Designing a minibinder against a copepod proactivator polypeptide

A phenylalanine on a target helix, with alanines and isoleucines nearby, marks the middle of this binding site. The target is a putative proactivator polypeptide from Calanoida, possibly just one domain of it, and the binder is a 64-residue miniprotein with three helices. All structures and outcomes here come from computer models of the pair, not from measurement.

Target sequence: MLRLFLLSCLFAAAVANNSDARNELTCEICVDIVTDIDNWITSDSTEDEIVHNVEQLCVTLGSLISGFEAICKAFIEAQLPNIIEGIVENNLNPLEVCTNIGVCP

Starting binder: SIPPKILAIIQFGSITAGNLFEKAEREGSEEVRRQGEKFQEATEDFIKENLDEEQIEELKEIMN

Computed backbone of the complex, before any changes:
């Protein structure tokens, strides 16, 4: 039903990669989230504080865009260790982190 | 038509889920696959919450 069609469409859209404007917005979502994380890391926040602040960021974004909280939280669960390592160990800026994730060119 | 920000969020979820599934196969990781499935489910729920039937048909055309 809808889940089967959406699954196929989601993969096809990722492969098609058709609009530069859409890719720019997708990249901006990642960069905005990672920039906030970078600011918290450079403010000497502990990892527990960063997790809490990121969860609050996801709640705030979800209040602005219905349903985005779940996407935001799934992203953080999957990527937060990589984001922290990229910033702390490899001195990556948010754009470089998001390029490594694959949402920025 | 679909608002550009909504489409960008759908694309963000789709790209991230696809990358996680590829990583899970490469590493043989059940945890990474589960993370990809969470993304896929969250993205499907987002689509249902934000798009009506006409917009979902438009989304299918864009992706085909």
């Amino acid at each position: 039903m809808l889940r089967l069609f959406l699954l196929s469409c989601l993969f096809a859209a990722a492969v098609a990669n058709n609009s530069d404007a859409r890719n720019e917005l997708t990249c901006e979502i990642c960069v905005d989230i990672v920039t906030d994380i970078d600011n918290w890391i450079t403010s000497d926040s502990t990892e527990d504080e960063i997790v809490h602040n990121v969860e609050q960021l996801c709640v705030t974004l979800g209040s602005l865009i219905s349903g985005f909280e779940a996407i935001c939280k799934a992203f953080i669960e999957a990527q937060l260790p990589n984001i922290i390592e990229g910033i702390v160990e490899n001195n990556l800026n948010p754009l470089e982190v998001c390029t490594n994730i694959g949402v920025c060119p | 038509s679909i608002p550009p920000k909504i489409l960008a969020i759908i694309q963000f979820g789709s790209i991230t889920a696809g990358n996680l599934f590829e990583k899970a196969e490469r590493e043989g990781s059940e945890e990474v696959r589960r993370q990809g499935e969470k993304f896929q489910e969250a993205t499907e729920d987002f689509i249902k919450e934000n798009l009506d039937e006409e917009q979902i048909e438009e989304l299918k055309e864009i992706m085909n």

Each variant makes one replacement in the parent sequence, meaning the best design so far, and is compared with it.

Binder I9, in the first helix, rests against target I29, I65 and F68. What happens if I9F puts an aromatic ring there? Predicted affinity is far lower, and the model cannot place the binder with confidence. The ring is probably too bulky for the space that isoleucine fills.

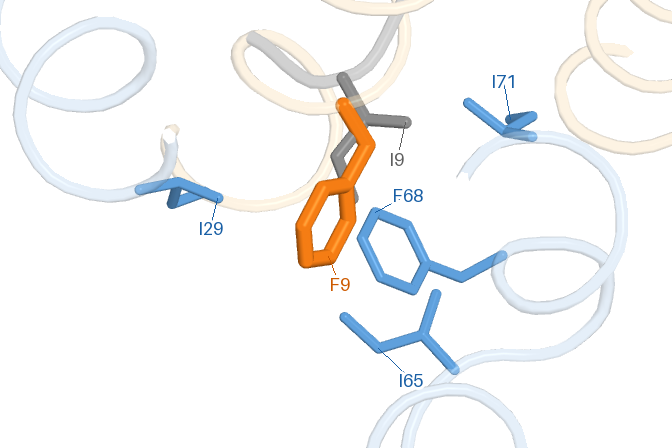
I9F near target I29, I65, F68 and I71, with the old side chain gray, the new one orange and the target's residues blue. Throughout, dashed lines are the polar contacts of just the one model drawn; a bond that most other predictions lack is treated as absent in the text.

Binder K48, in the second helix, has no consistent partner on the target. Does reversing its charge with K48E matter? The variant ranks about level with the parent sequence. The glutamate reaches target R3, but with no evident benefit, perhaps because water competes well for exposed charges.

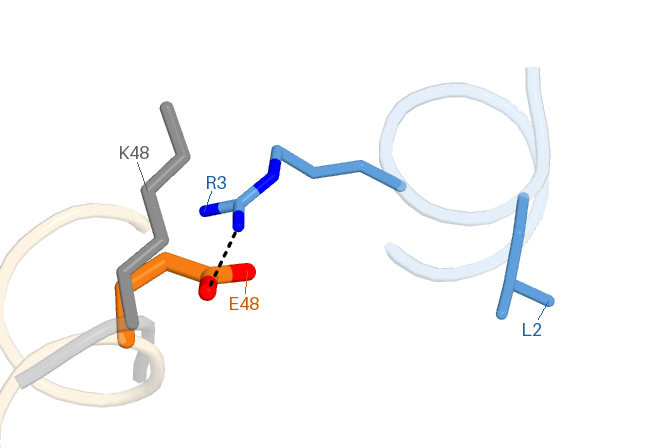
K48E with target L2 and R3.

Near the start of the first helix, binder K5 only grazes target L25. How does K5I fare? It outperforms by a wide margin in silico and becomes the parent sequence. The isoleucine merely brushes target L25 and I65, so contacts alone do not explain so large a gain. Removing a charge from beside these nonpolar residues may be part of it.

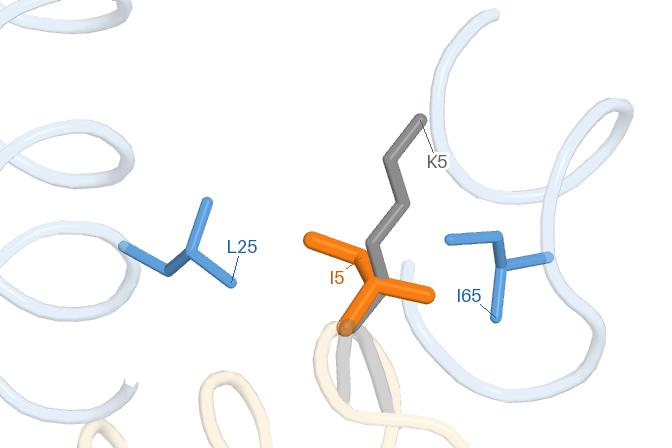
K5I with target L25 and I65.

Binder I15, in the first helix, lightly touches target T26, G102 and V103. What does the longer, more flexible side chain of I15M do? Predicted affinity is essentially unchanged, and isoleucine stays. Methionine settles against target V103, so this position seems to accept either nonpolar shape.

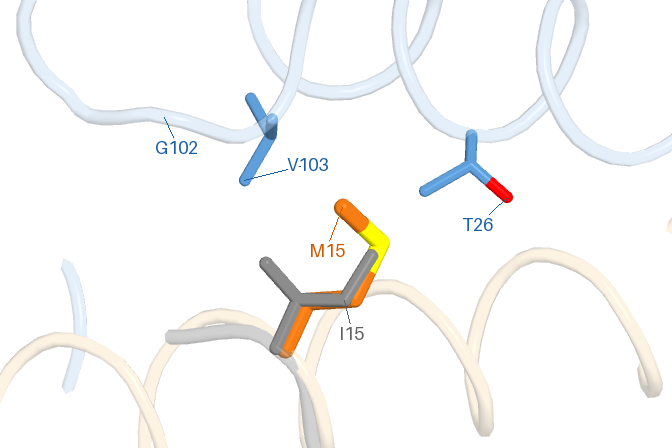
I15M with target T26, G102 and V103.

Binder F12 extends from the first helix to target T26, I29, C30, I71, F75 and V103. What follows from F12L, which is smaller but still hydrophobic? The variant ranks far lower. Leucine keeps T26 and V103 but loses I29, C30, I71 and F75, probably leaving the depth of the pocket empty. Added contact between binder K38 and target E77 does not compensate.

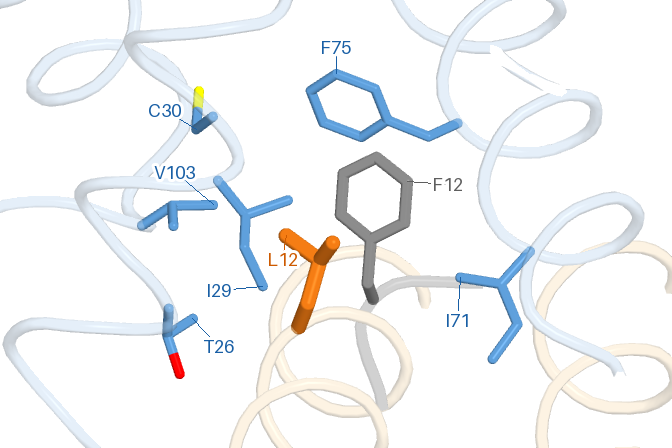
F12L with target T26, I29, C30, I71, F75 and V103.

Binder L7, in the first helix, lies against target R22. Where does L7M lead? This replacement is expected to hurt. Methionine only skims the arginine, which suggests that compact, branched leucine fits it better. Although arginine has a charged tip, its carbon chain offers a surface for nonpolar packing.

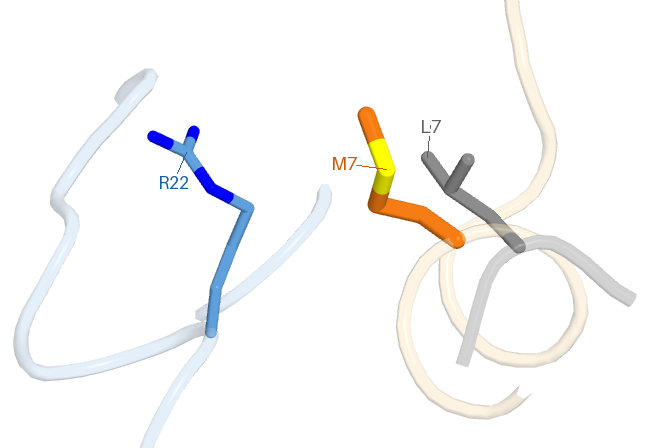
L7M with target R22.

Binder T16, also in the first helix, makes faint contact with target F75 and V103. What comes of exchanging its hydroxyl for hydrocarbon with T16I? Predicted affinity is higher, and the replacement joins K5I in the parent sequence. Isoleucine presses against target F75, I101 and V103, while binder I15 now nestles against V103 too. A larger, wholly nonpolar side chain probably suits this oily patch better.

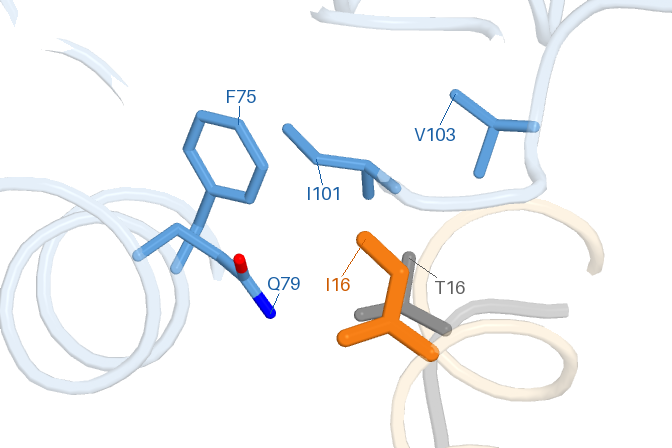
T16I with target F75, Q79, I101 and V103.

Binder L7 still leans on target R22. How does the broad ring of L7W compare? It underperforms badly in silico. Tryptophan does lie against the arginine, but binder Q11 loses both its hydrogen bond and its packing with R22. Together with the methionine result, this suggests that the position needs a particular shape, one that meets R22 without disturbing its other partner.

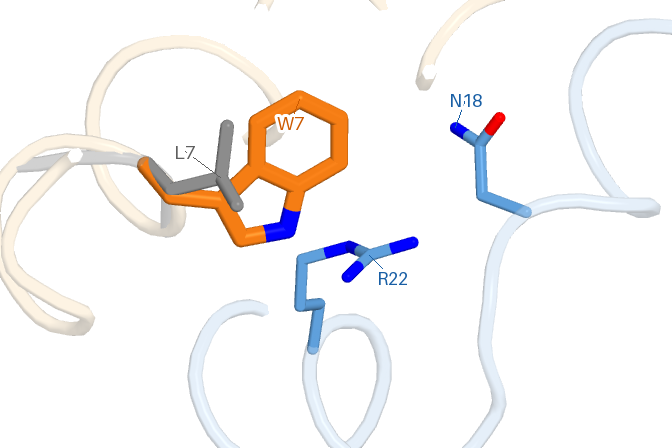
L7W with target N18 and R22, the old binder laid onto the new pose.

In the second helix, binder E49 forms hydrogen bonds with target S66 and the backbone of G67. What is the effect of neutralizing it with E49Q? The ranking hardly moves, so glutamate remains. Glutamine preserves these bonds, and binder I5 sits closer against target I65. The negative charge appears dispensable.

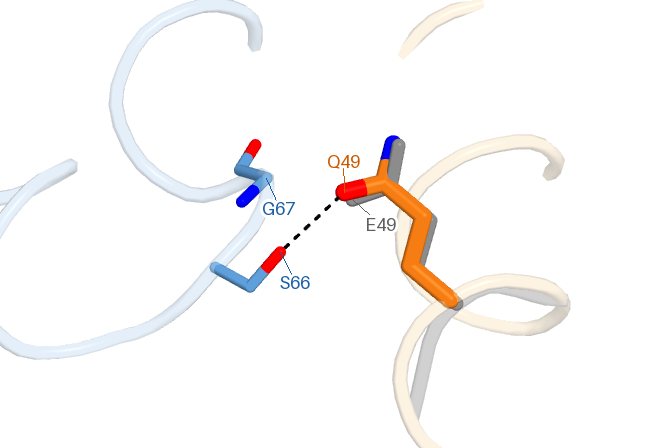
E49Q with target S66 and G67.

Binder A8, in the first helix, touches target L25 and makes a backbone hydrogen bond to target T26. Does removing its methyl group with A8G make a difference? Predicted affinity is lower. The backbone bond survives, but the L25 contact disappears, as does a hydrogen bond from binder Q11 to target N23. Lost packing may be compounded by glycine's tendency to loosen a helix.

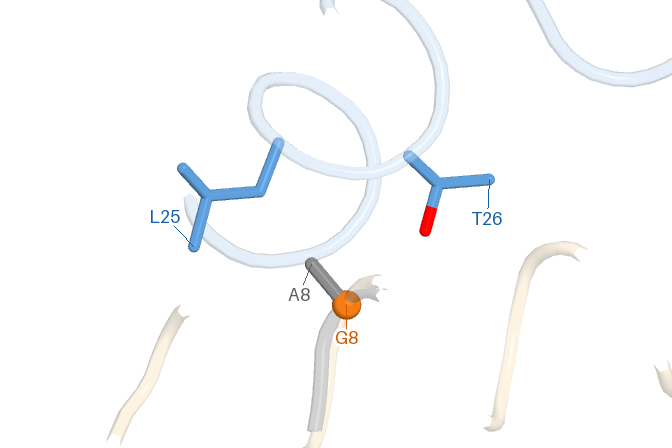
A8G with target L25 and T26, the old binder laid onto the new pose.

Binder I62, in the third helix, is only just in contact with target R22. What if I62D puts a negative charge there? The variant ranks lower. Aspartate is equally marginal against R22 and forms no salt bridge, so the contacts do not account for the drop. Isoleucine may help hold the binder's own helices together.

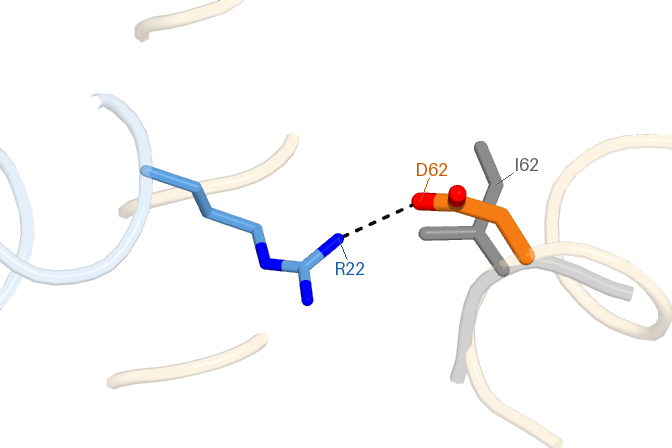
I62D with target R22.

In the current parent sequence, binder F12 sits among target I29, C30, I71 and F75. How does the pocket respond to F12D? The replacement is expected to hurt severely. Aspartate touches and hydrogen bonds to target T26 instead, and the binder shifts. Binder A8 loses its hold on target L25 and T26, and binder Q11 its bond to R22, although binder F39 gains target I71. Like leucine, aspartate seems unable to fill the pocket, and its charge is probably a further burden.

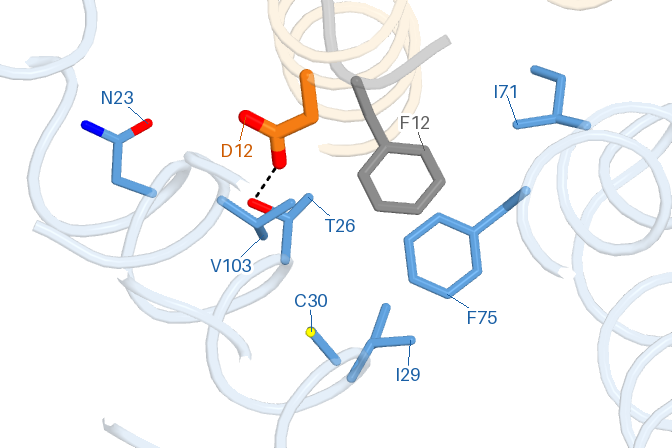
F12D with target N23, T26, I29, C30, I71, F75 and V103.

From the second helix, binder F39 meets target A74 and F75, not far from the acidic E77. What does F39R bring? Predicted affinity is much lower, and no reliable arrangement of the complex emerges. The likely cause is a charged group forced against a nonpolar surface, where it gives up water with little in return.

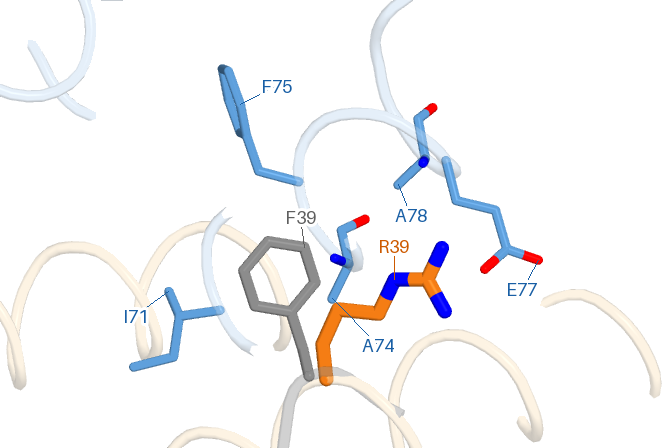
F39R with target I71, A74, F75, E77 and A78, the variant laid onto the earlier design's pose.

Binder I5 has only a light touch on target L25 and I65. What happens when I5F enlarges it? The variant underperforms the parent sequence in silico. The ring packs against target I29 and I65, so firmer contact does not explain the outcome. With lysine and phenylalanine both behind isoleucine, the position seems to prefer a nonpolar side chain of moderate size.

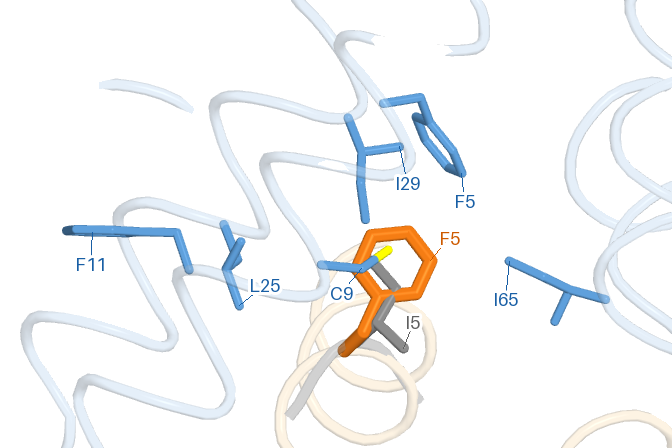
Binder I5F with target F5, C9, F11, L25, I29 and I65.

Binder F39 still faces target A74 and F75. How does the smaller hydrophobic side chain of F39L do? It ranks far higher and is carried into the parent sequence alongside K5I and T16I. Leucine keeps A74 and trades F75 for I71, while binder I5 gains contact with target C9. Given the arginine result, this spot probably needs to be nonpolar, with leucine allowing a closer fit than the rigid ring.

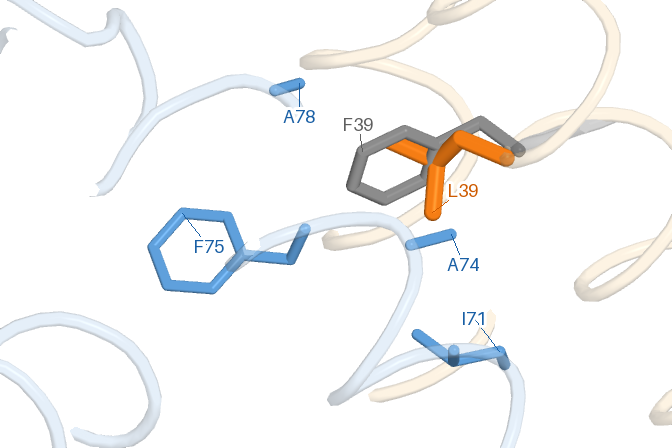
F39L with target I71, A74, F75 and A78.

Binder E49 retains its hydrogen bonds to target S66 and G67. What does the shorter, neutral E49N change? Predicted affinity stays about the same, and the replacement is not kept. Asparagine has no lasting target contact, and binder I5 moves from target C9 to I65. The glutamate's hydrogen bonds therefore seem to add little, as its charge does.

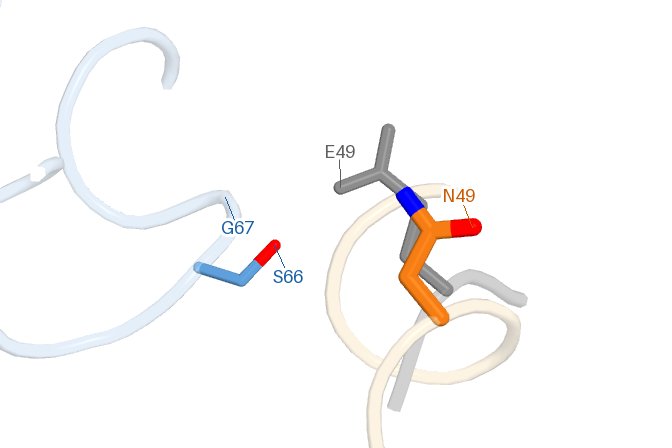
E49N with target S66 and G67.

Binder R34, in the second helix, forms a salt bridge with target E77. What is the result of R34H? The variant performs much like the parent sequence in silico, so arginine stays. Histidine loses the bridge, but binder E31 also no longer sits close to the like-charged E77, and these effects may cancel. Binder I5 again exchanges target C9 for I65.

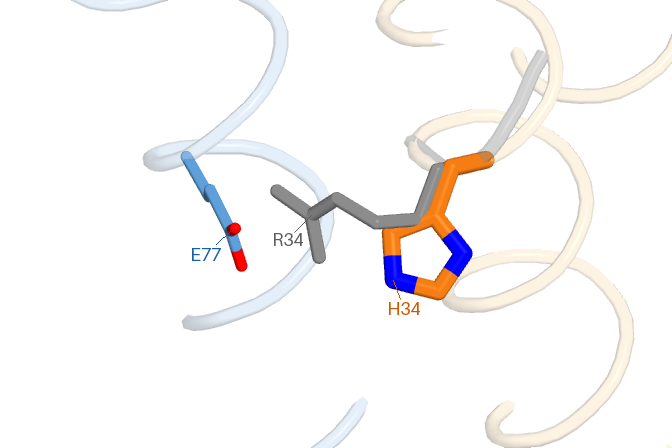
R34H with target E77.

Binder L20, in the first helix, covers target A78. What does L20D do there? It is expected to hurt. Aspartate only brushes target A78 and Q79, and binder I5 loses target C9. That latter contact also vanishes in variants with unchanged ranking, so the likelier cause is the loss of nonpolar cover over A78.

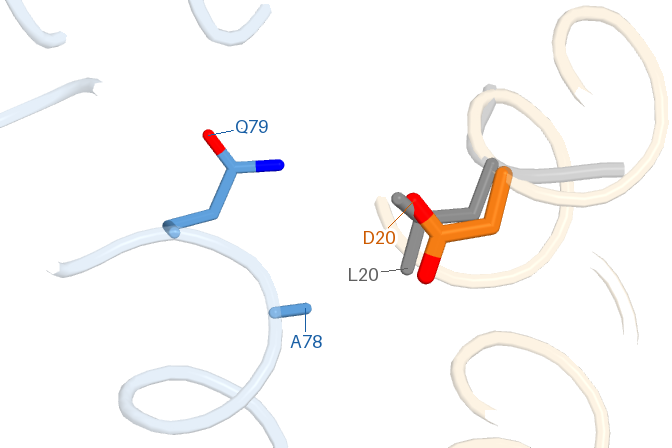
L20D with target A78 and Q79.

The best design overall carries K5I, T16I and F39L. It ranks far above the starting binder, and its modeled interface is confident.

Final binder: SIPPIILAIIQFGSIIAGNLFEKAEREGSEEVRRQGEKLQEATEDFIKENLDEEQIEELKEIMN

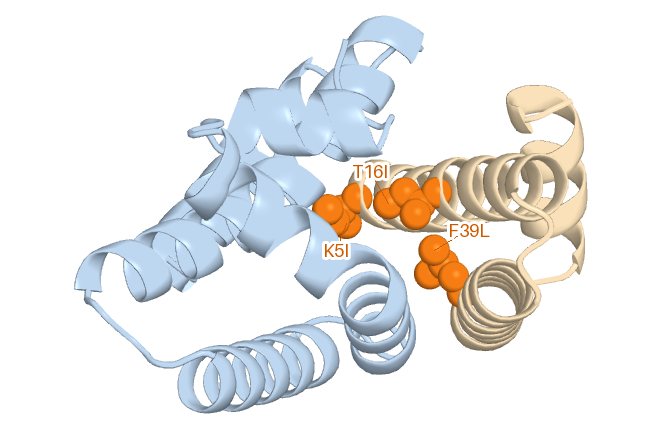
The whole final complex, with the target pale blue, the binder pale orange and the side chains that differ from the start as orange spheres.

The predictions favor a hydrophobic face whose side chains are sized position by position. At its center, binder F12 supplies an aromatic ring for the pocket of target I29, C30, I71 and F75. Around it, aliphatic residues do best among those tried: binder I9 against target I65 and F68, I5 near target C9 and L25, I16 against target F75, I101 and V103, and L39 against target I71 and A74. Binder L7 on target R22, A8 on target L25 and L20 on target A78 are also worth keeping, as is binder I62 despite its slight contact. Binder Q11 and F46 make extensive contacts but are never varied, so their importance is untested.

The models disfavor charges at binder positions 5, 12, 20, 39 and 62, aromatic rings at 5, 7, 9 and 39, methionine at 7, and smaller side chains at 8 and 12. Binder position 15 accepts methionine, and the polar positions 34, 48 and 49 tolerate the replacements tried. For this target, predicted affinity depends more on well-fitted nonpolar packing than on the salt bridge and hydrogen bonds tested at the rim.